# Side-chain changes in an antibody Fv directed at a phosphoribosyl-ATP diphosphatase

A glycine lies in a short loop between helices of the phosphoribosyl-ATP diphosphatase from Flavobacteriia, its backbone open to hydrogen bonds from both chains of the starting antibody Fv. Around it, the helices display leucines among charged side chains. All structures and binding outcomes described here are predicted computationally, not measured.

Target sequence: MSKKFPFLKKLEHQMEEAKLNDSEYKRIRKKYRSGAAQIAKKMGEEAVEMVIASGEESDEDFLEESADVLYYYLLALHNRGFSLRDVLLILKNRHKDA

Starting design: VH: QVQLQESGPGLVKPSETLSLTCTVSGFSVSSFHNHWVRQAPGKGLEWLGVILISGSTSYNTPFTSRLTISVDTSKNQFSLKLSSVTAADTAVYYCARTLYDYIDHWGQGTLVTVSS VL: EIVLTQSPDFQSVTPKEKVTITCRASQSDLIEIHWYQQKPDQSPKLLIKHTDILESGIPSRFSGSGSGTDFTLTINSLEAEDAATYYCQQRLVFTWTFGQGTKLEIK

Predicted complex (target, then binder):
């Protein structure tokens, strides 16, 4: 499972390191410094763009907005001390109950 | 430099409340999950509970009725209160932090003895 | 609720030998294992995070592996200073759990 998406693992690692190392990954660190409210705002904006793209825009535009949603979604998780694994565990448990 | 330091009384009478404070430096107490872990003499590590970045708490099941963890962001501290203690609560108490899963920094530990 | 069971509880070891400690989880719910070393009268110290990632400053003779319910800590050429108690640890969202510990002593 964890070997299937090596860039996703790399991206989460960068988000982790940006919290732990003051000199690493300056762009990610700047986003953390902007605060939880700004991260949530960006995630919401990208989610709206993705919804718009799903109805009326090209597959390329839809994938671009989907990528932005995923990025800020992960950033919001990491800013609260969680990772994608925590969410996948919740979804896995829901699947067992279905 | 990241540091966690436990403080509080080393001796507590049975049935009373054990109260400890962890003072942290090199990071904001509100930017990490903050834990209490204890170790009875000659025994293994026992996770007591956590105060999350959000301020929410989660306690190990045997302690849910007796344990309170709280944070004071203005002093960069978090605290433990364990009520109705017995000799079984005699242990070294550690404060610790996690970003996610693993503890990257531990306090030095403080021995608390529950005795008359 | 996850229980972590380590094996062995205790092992008397000879320097330069390869030592393997196991940690078995009671469920396979996307478990990652972190390993700690605790020397007498000291706080625990992180050795391995995320199952197989060596913490900065830890000697390369330490390594971790595993998946599902079965995980191992390996010390490839034991040094005398590695005599200590070792703990595995996991987290499920809001709950942190330690194994019972494995004590290594030098013969």
């Amino acid at each position: 499972m964890s070997k299937k998406f090596p860039f996703l693992k790399k991206l989460e690692h960068q988000m982790e390191e940006a919290k732990l190392n003051d000199s690493e990954y300056k762009r990610i660190r700047k986003k953390y410094r902007s605060g939880a409210a700004q991260i949530a705002k960006k995630m919401g904006e990208e989610a709206v763009e993705m919804v718009i793209a799903s109805g009326e825009e090209s597959d390329e535009d839809f994938l671009e907005e989907s990528a932005d949603v995923l990025y800020y979604y992960l950033l919001a998780l990491h800013n609260r001390g969680f990772s994608l694994r925590d969410v996948l565990l919740i979804l896995k448990n829901r699947h067992k109950d279905a | 430099q990241v540091q966690l330091q436990e403080s509080g009384p080393g001796l507590v009478k049975p049935s009373e409340t054990l109260s400890l404070t962890c003072t942290v430096s090199g990071f904001s107490v509100s930017s990490f999950h903050n834990h209490w872990v204890r170790q009875a003499p000659g025994k293994g590590l026992e996770w007591l509970g956590v105060i999350l970045i959000s301020g929410s708490t989660s306690y190990n099941t045997p302690f849910t009725s007796r344990l309170t963890i709280s944070v004071d962001t203005s002093k960069n501290q978090f605290s433990l209160k364990l009520s109705s203690v017995t000799a079984a609560d005699t242990a070294v108490y550690y404060c610790a932090r996690t970003l996610y899963d693993y503890i990257d920094h531990w306090g030095q530990g403080t021995l608390v003895t529950v005795s008359s | 609720e996850i229980v972590l069971t380590q094996s062995p509880d205790f092992q008397s070891v000879t320097p330069k030998e390869k030592v393997t400690i196991t940690c078995r989880a009671s469920q396979s719910d996307l478990i990652e294992i972190h390993w700690y070393q605790q020397k007498p009268d000291q706080s625990p110290k992180l050795l391995i995070k995320h199952t197989d990632i060596l913490e900065s400053g830890i000697p390369s003779r330490f390594s971790g592996s595993g998946s599902g319910t079965d995980f191992t800590l390996t010390i490839n050429s034991l040094e005398a200073e590695d005599a200590a108690t070792y703990y595995c640890q996991q987290r499920l969202v809001f709950t942190w759990t330690f194994g019972q510990g494995t004590k290594l002593e030098i013969k």

Residues are numbered sequentially along each chain, and those of the antibody are marked heavy-chain or light-chain. Each trial modifies the incumbent, the best design so far, and is compared with it.

## Heavy-chain H33E

Heavy-chain H33E, in CDR-H1, is strongly disfavored by the calculation. The histidine rests on target G81 and hydrogen-bonds to its backbone. The variant cannot be placed reliably, so it is only an inference that glutamate, lacking both a ring and a side-chain donor, fits this loop poorly.

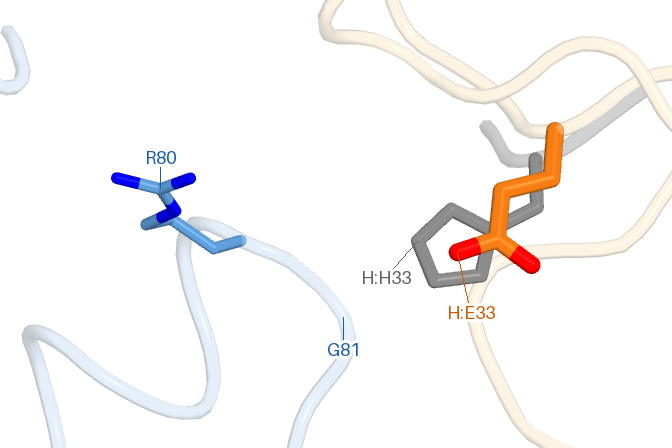
Heavy-chain H33E, with the old side chain in gray, the new one in orange, and target R80 and G81 in blue. These views use one predicted model apiece and draw its polar contacts as dashes; the text counts only contacts that most of the models share.

## Heavy-chain S31D

Heavy-chain S31D, also in CDR-H1, is predicted to be neutral. Serine and aspartate alike only graze target K19, and the added charge forms no salt bridge.

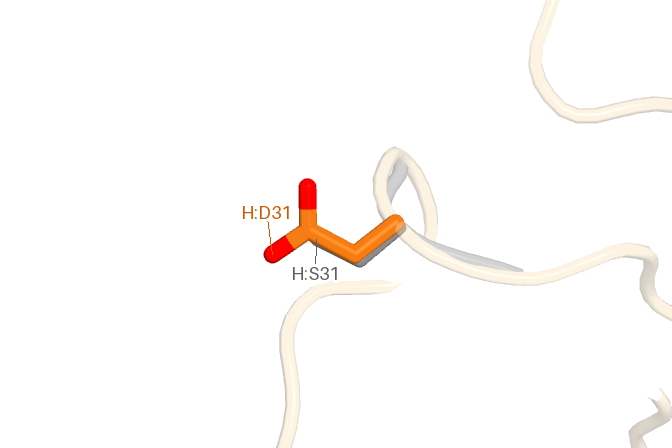
Heavy-chain S31D, with no target residue near enough to be drawn.

## Heavy-chain S54Y

In CDR-H2, heavy-chain S54Y leaves predicted binding about the same. Tyrosine lies against target R80, which serine scarcely reaches, but the extra contact brings no evident advantage.

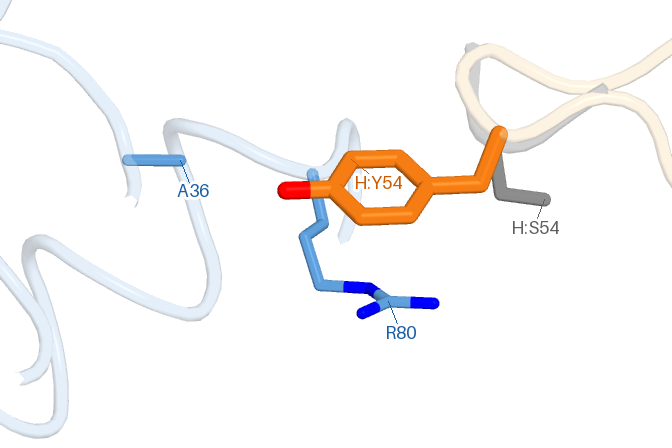
Heavy-chain S54Y with target A36 and R80.

## Light-chain L30Q

Light-chain L30Q, in CDR-L1, is neutral in the calculation. Leucine packs against target L88 and L89, whereas glutamine merely brushes target R85. The hydrophobic contact appears dispensable, at least with this uncharged replacement.

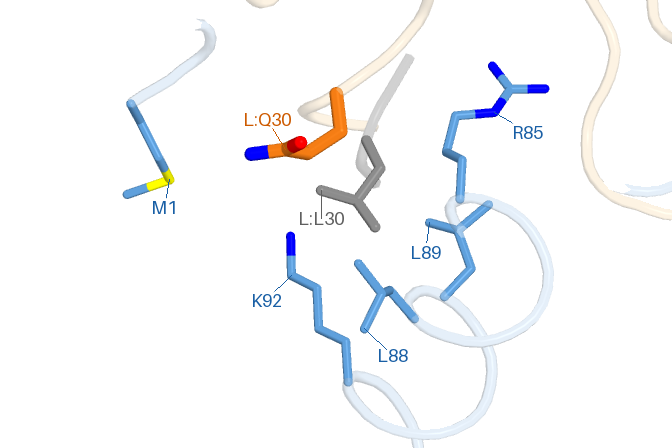
Light-chain L30Q near target R85, L88, L89 and K92.

## Light-chain R91F

Light-chain R91F, in CDR-L3, is predicted to be deleterious. Arginine hydrogen-bonds to the backbone of target G81, leans on F82 and forms a salt bridge with D86, while its own backbone bonds to target R85. No dependable structure emerges for the variant, but a phenyl ring could supply neither the side-chain hydrogen bond nor the charge.

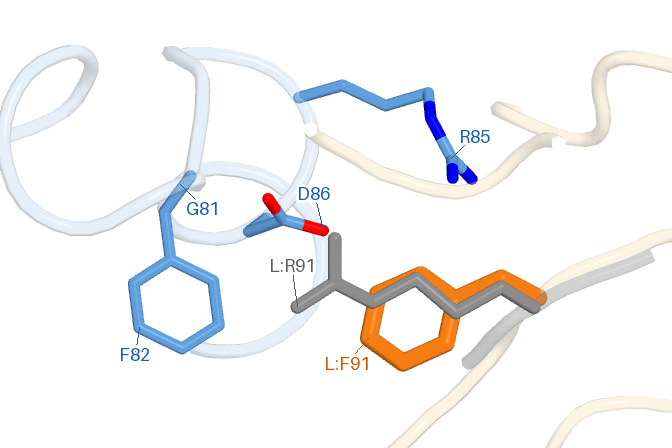
Light-chain R91F with target G81, F82, R85 and D86.

## Heavy-chain Y102R

For heavy-chain Y102R, in CDR-H3, a neutral result is predicted. A hydrogen bond to target E16 becomes a salt bridge. Meanwhile, light-chain H50 loses its hydrogen bond to that glutamate and heavy-chain D101 its salt bridge to target R85, which may cancel the gain. The starting design remains the incumbent.

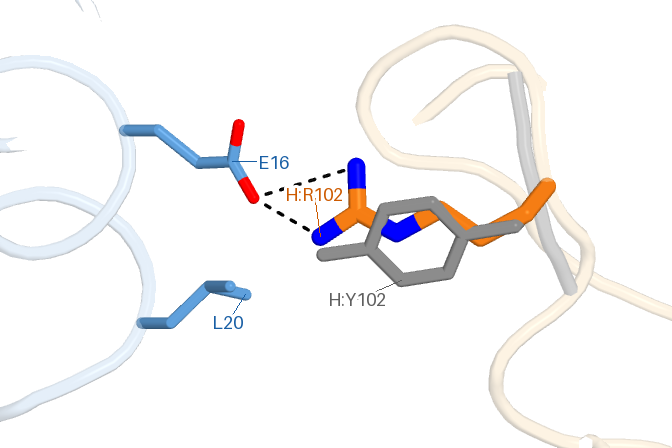
Heavy-chain Y102R beside target E16 and L20.

## Heavy-chain Y100T

Heavy-chain Y100T, in CDR-H3, is favored by the calculation and gives the new incumbent. Tyrosine lies against target E16, H78 and G81, hydrogen-bonding to H78. Threonine instead hydrogen-bonds to E16 and settles against G81 and F82.

Other contacts shift as well. Heavy-chain Y102 replaces heavy-chain L99 on target L20, and target K9 gains a salt bridge from light-chain D52 and packing from light-chain I53. The benefit may owe as much to this rearrangement as to the new hydrogen bond.

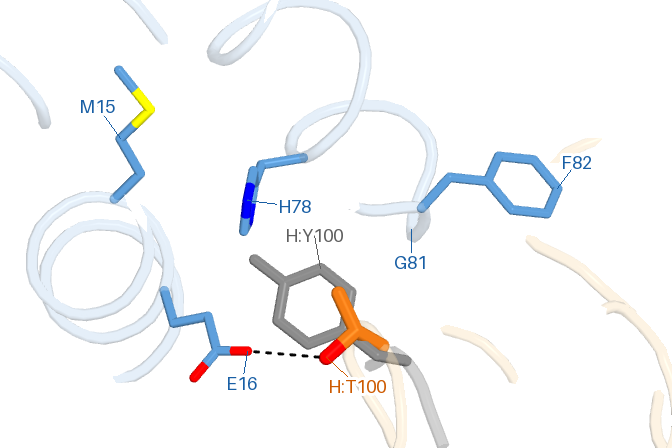
Heavy-chain Y100T among target E16, H78, G81 and F82.

## Light-chain F94P

Light-chain F94P, in CDR-L3, is predicted to be neutral and is not retained. Proline gives up the ring's contact with target F82, but light-chain V93 moves onto that residue. Light-chain R91 also trades its bond to target G81 for a salt bridge with D86, close to the like-charged R85. These exchanges may roughly balance.

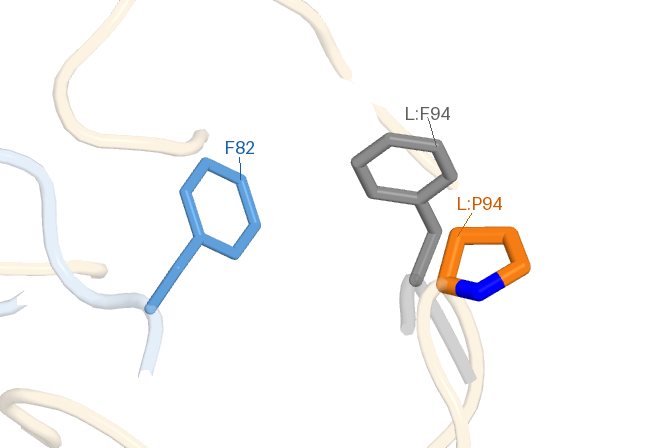
Light-chain F94P with target F82.

## Heavy-chain D101T

Heavy-chain D101T, in CDR-H3, is a change that the calculation disfavors. In this incumbent the aspartate only skims target R85, and threonine makes no lasting contact. The contacts do not explain the penalty.

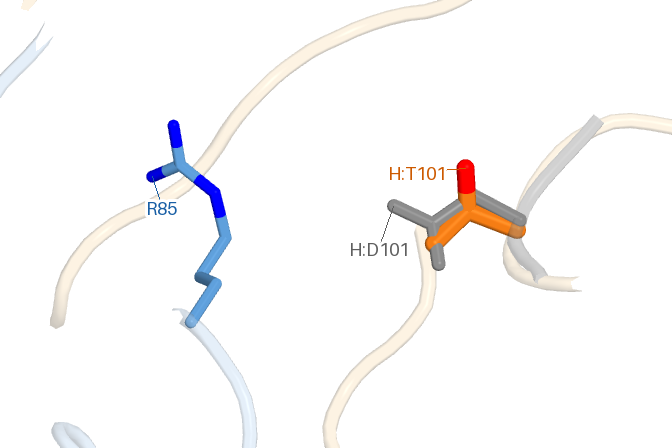
Heavy-chain D101T near target R85.

## Light-chain H50Y

Light-chain H50Y, in CDR-L2, is predicted to be deleterious. Tyrosine preserves the hydrogen bond and packing with target E16, but a backbone hydrogen bond to target K9 disappears. Heavy-chain Y102 also leaves target L20, and light-chain E32 leaves target R85, suggesting that the larger ring disturbs the surrounding fit.

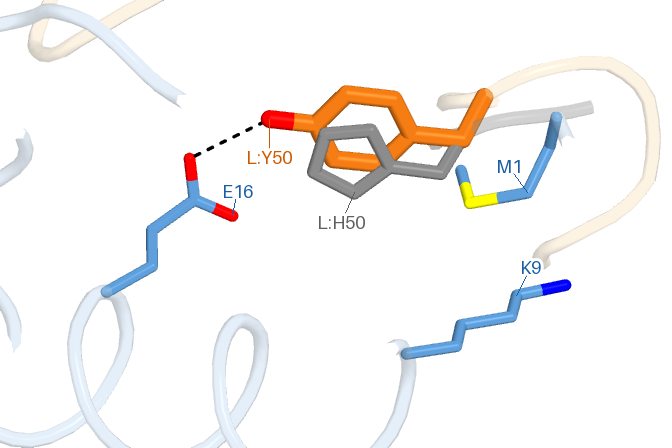
Light-chain H50Y with target M1, K9 and E16.

## Heavy-chain I53E

In CDR-H2, heavy-chain I53E is disfavored by the calculation. Both side chains lie against target R80, but glutamate forms no salt bridge there and may lose hydration without compensation. Among other shifts, light-chain R91 exchanges its hydrogen bond to target G81 for a salt bridge with D86.

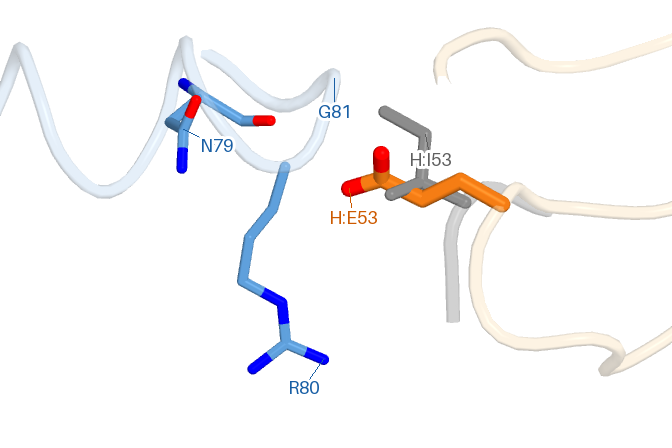
Heavy-chain I53E beside target N79, R80 and G81.

## Light-chain L92Q

Light-chain L92Q, in CDR-L3, is predicted to be beneficial and joins heavy-chain Y100T in the incumbent. Leucine packs against target L89, whereas glutamine makes only glancing contact with R85 and L89. A polar residue may suit this position better, but the contacts do not account for the gain.

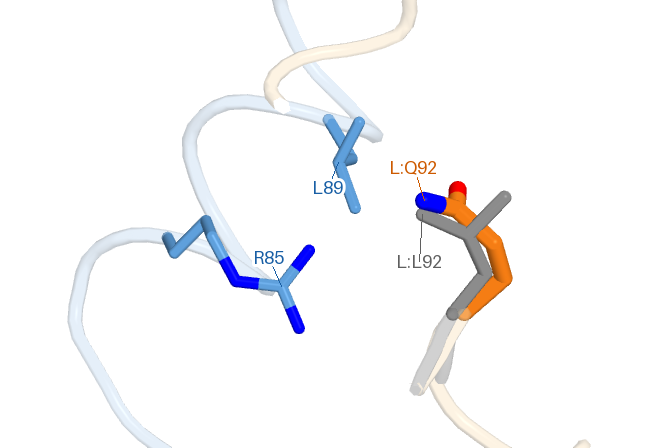
Light-chain L92Q with target R85 and L89.

## Heavy-chain L99A

In CDR-H3, heavy-chain L99A is favored by the calculation, and the change is carried forward. Leucine at this stage touches target E16, K19 and L20. Alanine keeps only the L20 contact, while heavy-chain S31 gains a backbone hydrogen bond to target K19. Removing bulk plausibly lets CDR-H1 approach the helix.

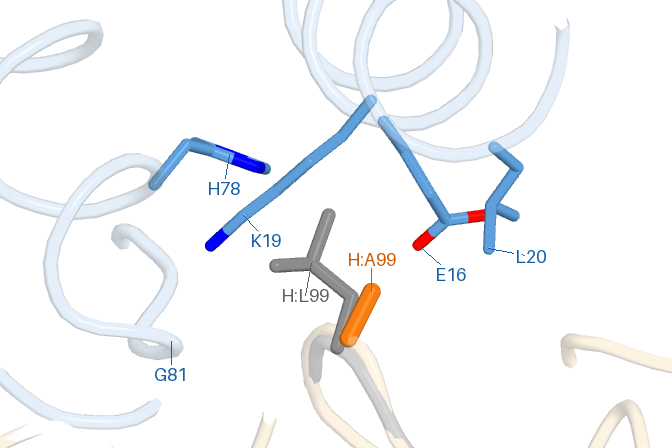
Heavy-chain L99A among target E16, K19, L20, H78 and G81.

## Light-chain H50K

With light-chain H50K, predicted binding is essentially unchanged, and the incumbent stands. Histidine hydrogen-bonds to and rests on target E16; lysine forms a salt bridge with it and a hydrogen bond to target H13. Heavy-chain F32 loses contact with target L20, perhaps offsetting these polar interactions.

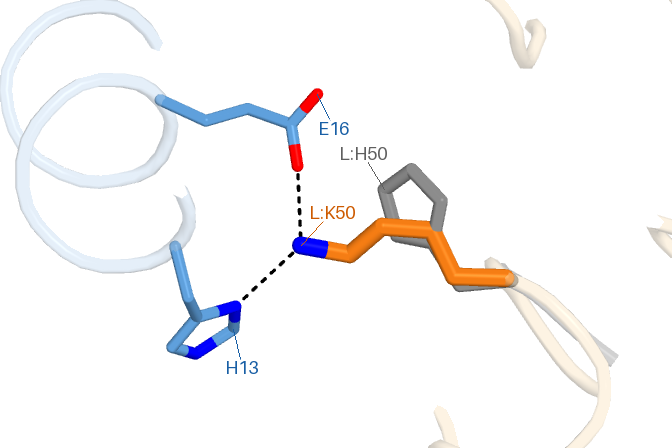
Light-chain H50K with target H13 and E16.

## Light-chain L30D

For light-chain L30D, a deleterious effect is predicted. Aspartate keeps the backbone hydrogen bond to target R85 and gains a salt bridge with K92, but abandons L88 and L89. Light-chain E32 also loses its packing against target R85. Since glutamine is tolerated at light-chain 30 in the starting design, the cost may lie in placing a charge beside the target's leucines, more than in lost packing.

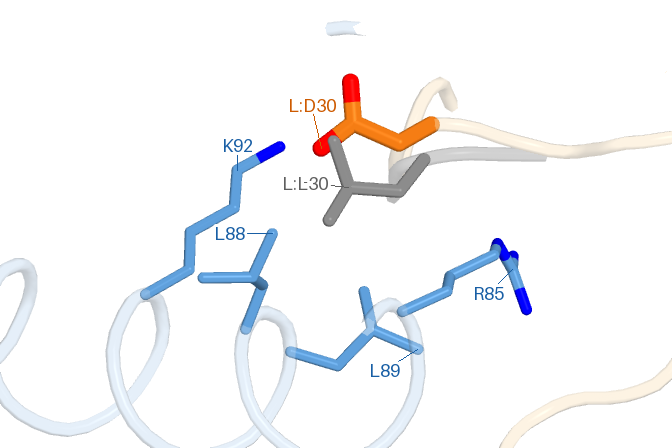
Light-chain L30D near target R85, L88, L89 and K92.

## Light-chain I53P

Light-chain I53P, in CDR-L2, is neither favored nor disfavored by the calculation. Isoleucine now has only a marginal contact with target K9 and proline has no steady partner, so little seems to be at stake.

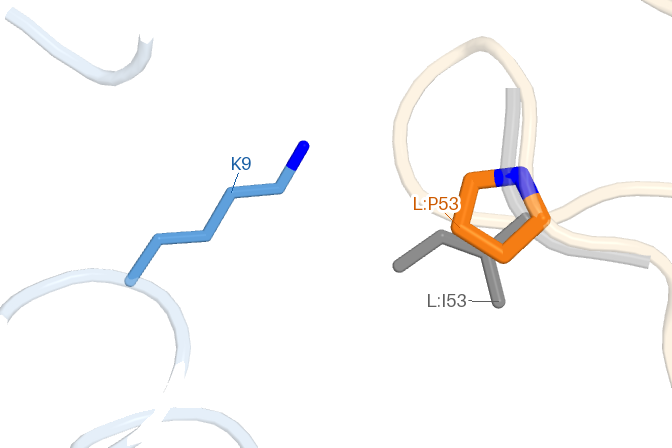
Light-chain I53P with target K9.

## Heavy-chain T100H

Heavy-chain T100H is predicted to be neutral, so threonine stays. Histidine loses the hydrogen bond to target E16 but lies against E16, H78, G81 and F82, bonding to both the backbone and side chain of H78. Losses elsewhere, including heavy-chain F32 on target L20 and the bridge from light-chain D52 to target K9, may offset this. The position evidently can accommodate a ring.

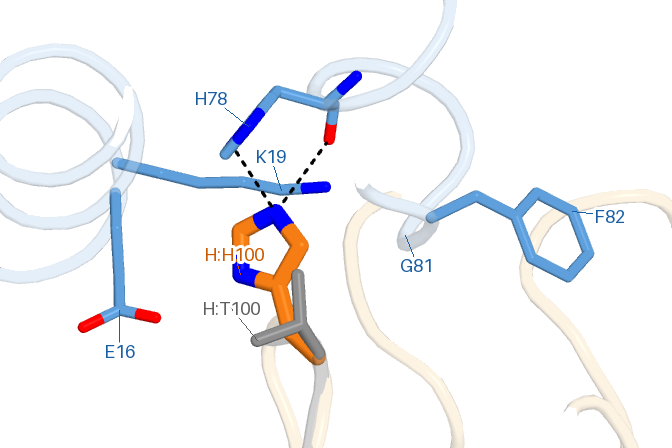
Heavy-chain T100H among target E16, K19, H78, G81 and F82.

## Heavy-chain D101S

Heavy-chain D101S makes no appreciable difference to predicted binding and is not kept. In this incumbent, aspartate forms a salt bridge with target R85 but also sits near the like-charged D86. Serine has no persistent contact, so it may shed attraction and repulsion together. Why threonine fares worse, in an earlier incumbent, remains unresolved.

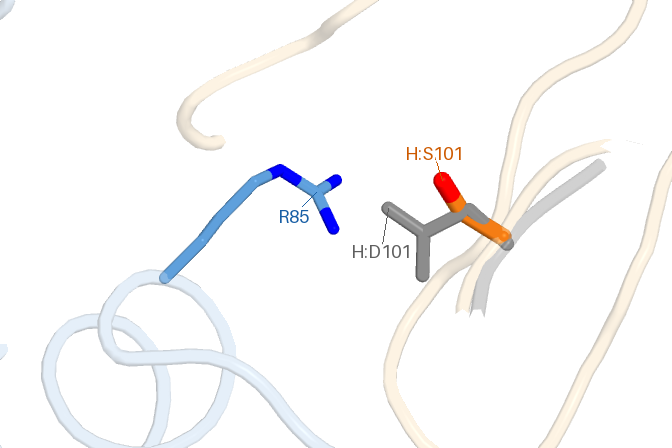
Heavy-chain D101S near target R85.

## Heavy-chain L99A+Y100T with light-chain L92Q

The best design overall combines heavy-chain L99A+Y100T with light-chain L92Q. The calculation strongly favors it over the start, although its interface is modelled with only moderate confidence.

Final design: VH: QVQLQESGPGLVKPSETLSLTCTVSGFSVSSFHNHWVRQAPGKGLEWLGVILISGSTSYNTPFTSRLTISVDTSKNQFSLKLSSVTAADTAVYYCARTATDYIDHWGQGTLVTVSS VL: EIVLTQSPDFQSVTPKEKVTITCRASQSDLIEIHWYQQKPDQSPKLLIKHTDILESGIPSRFSGSGSGTDFTLTINSLEAEDAATYYCQQRQVFTWTFGQGTKLEIK

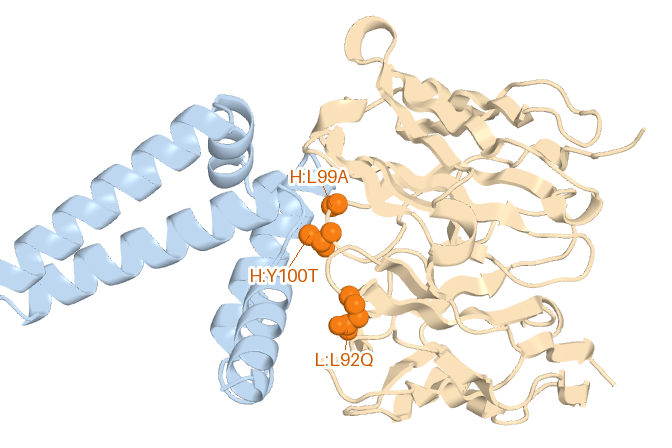
The final complex, with the target in pale blue, the binder in pale orange and the side chains that differ from the start as orange spheres.

At the target's G81–F82 loop, the predictions favor side chains that can hydrogen-bond to backbone, namely heavy-chain H33 and light-chain R91, with nonpolar heavy-chain I53 against neighboring target R80. Target E16 is met by polar groups from heavy-chain T100, heavy-chain Y102 and light-chain H50; a positive charge at either of the latter two brings no predicted gain. Reduced bulk is favored in part of CDR-H3, with alanine at heavy-chain 99 against target L20, and threonine or histidine at heavy-chain 100. Along the helix bearing target L88 and L89, glutamine is preferred to leucine at light-chain 92, while either serves at light-chain 30.

The predictions argue against acidic replacements at heavy-chain 33, heavy-chain 53 and light-chain 30, even with a basic target residue nearby. They also disfavor phenylalanine at light-chain 91, tyrosine at light-chain 50 and threonine at heavy-chain 101. Overall, they favor a compact fit that preserves hydrogen bonding to the target's loop and E16 over simply adding contacts or salt bridges.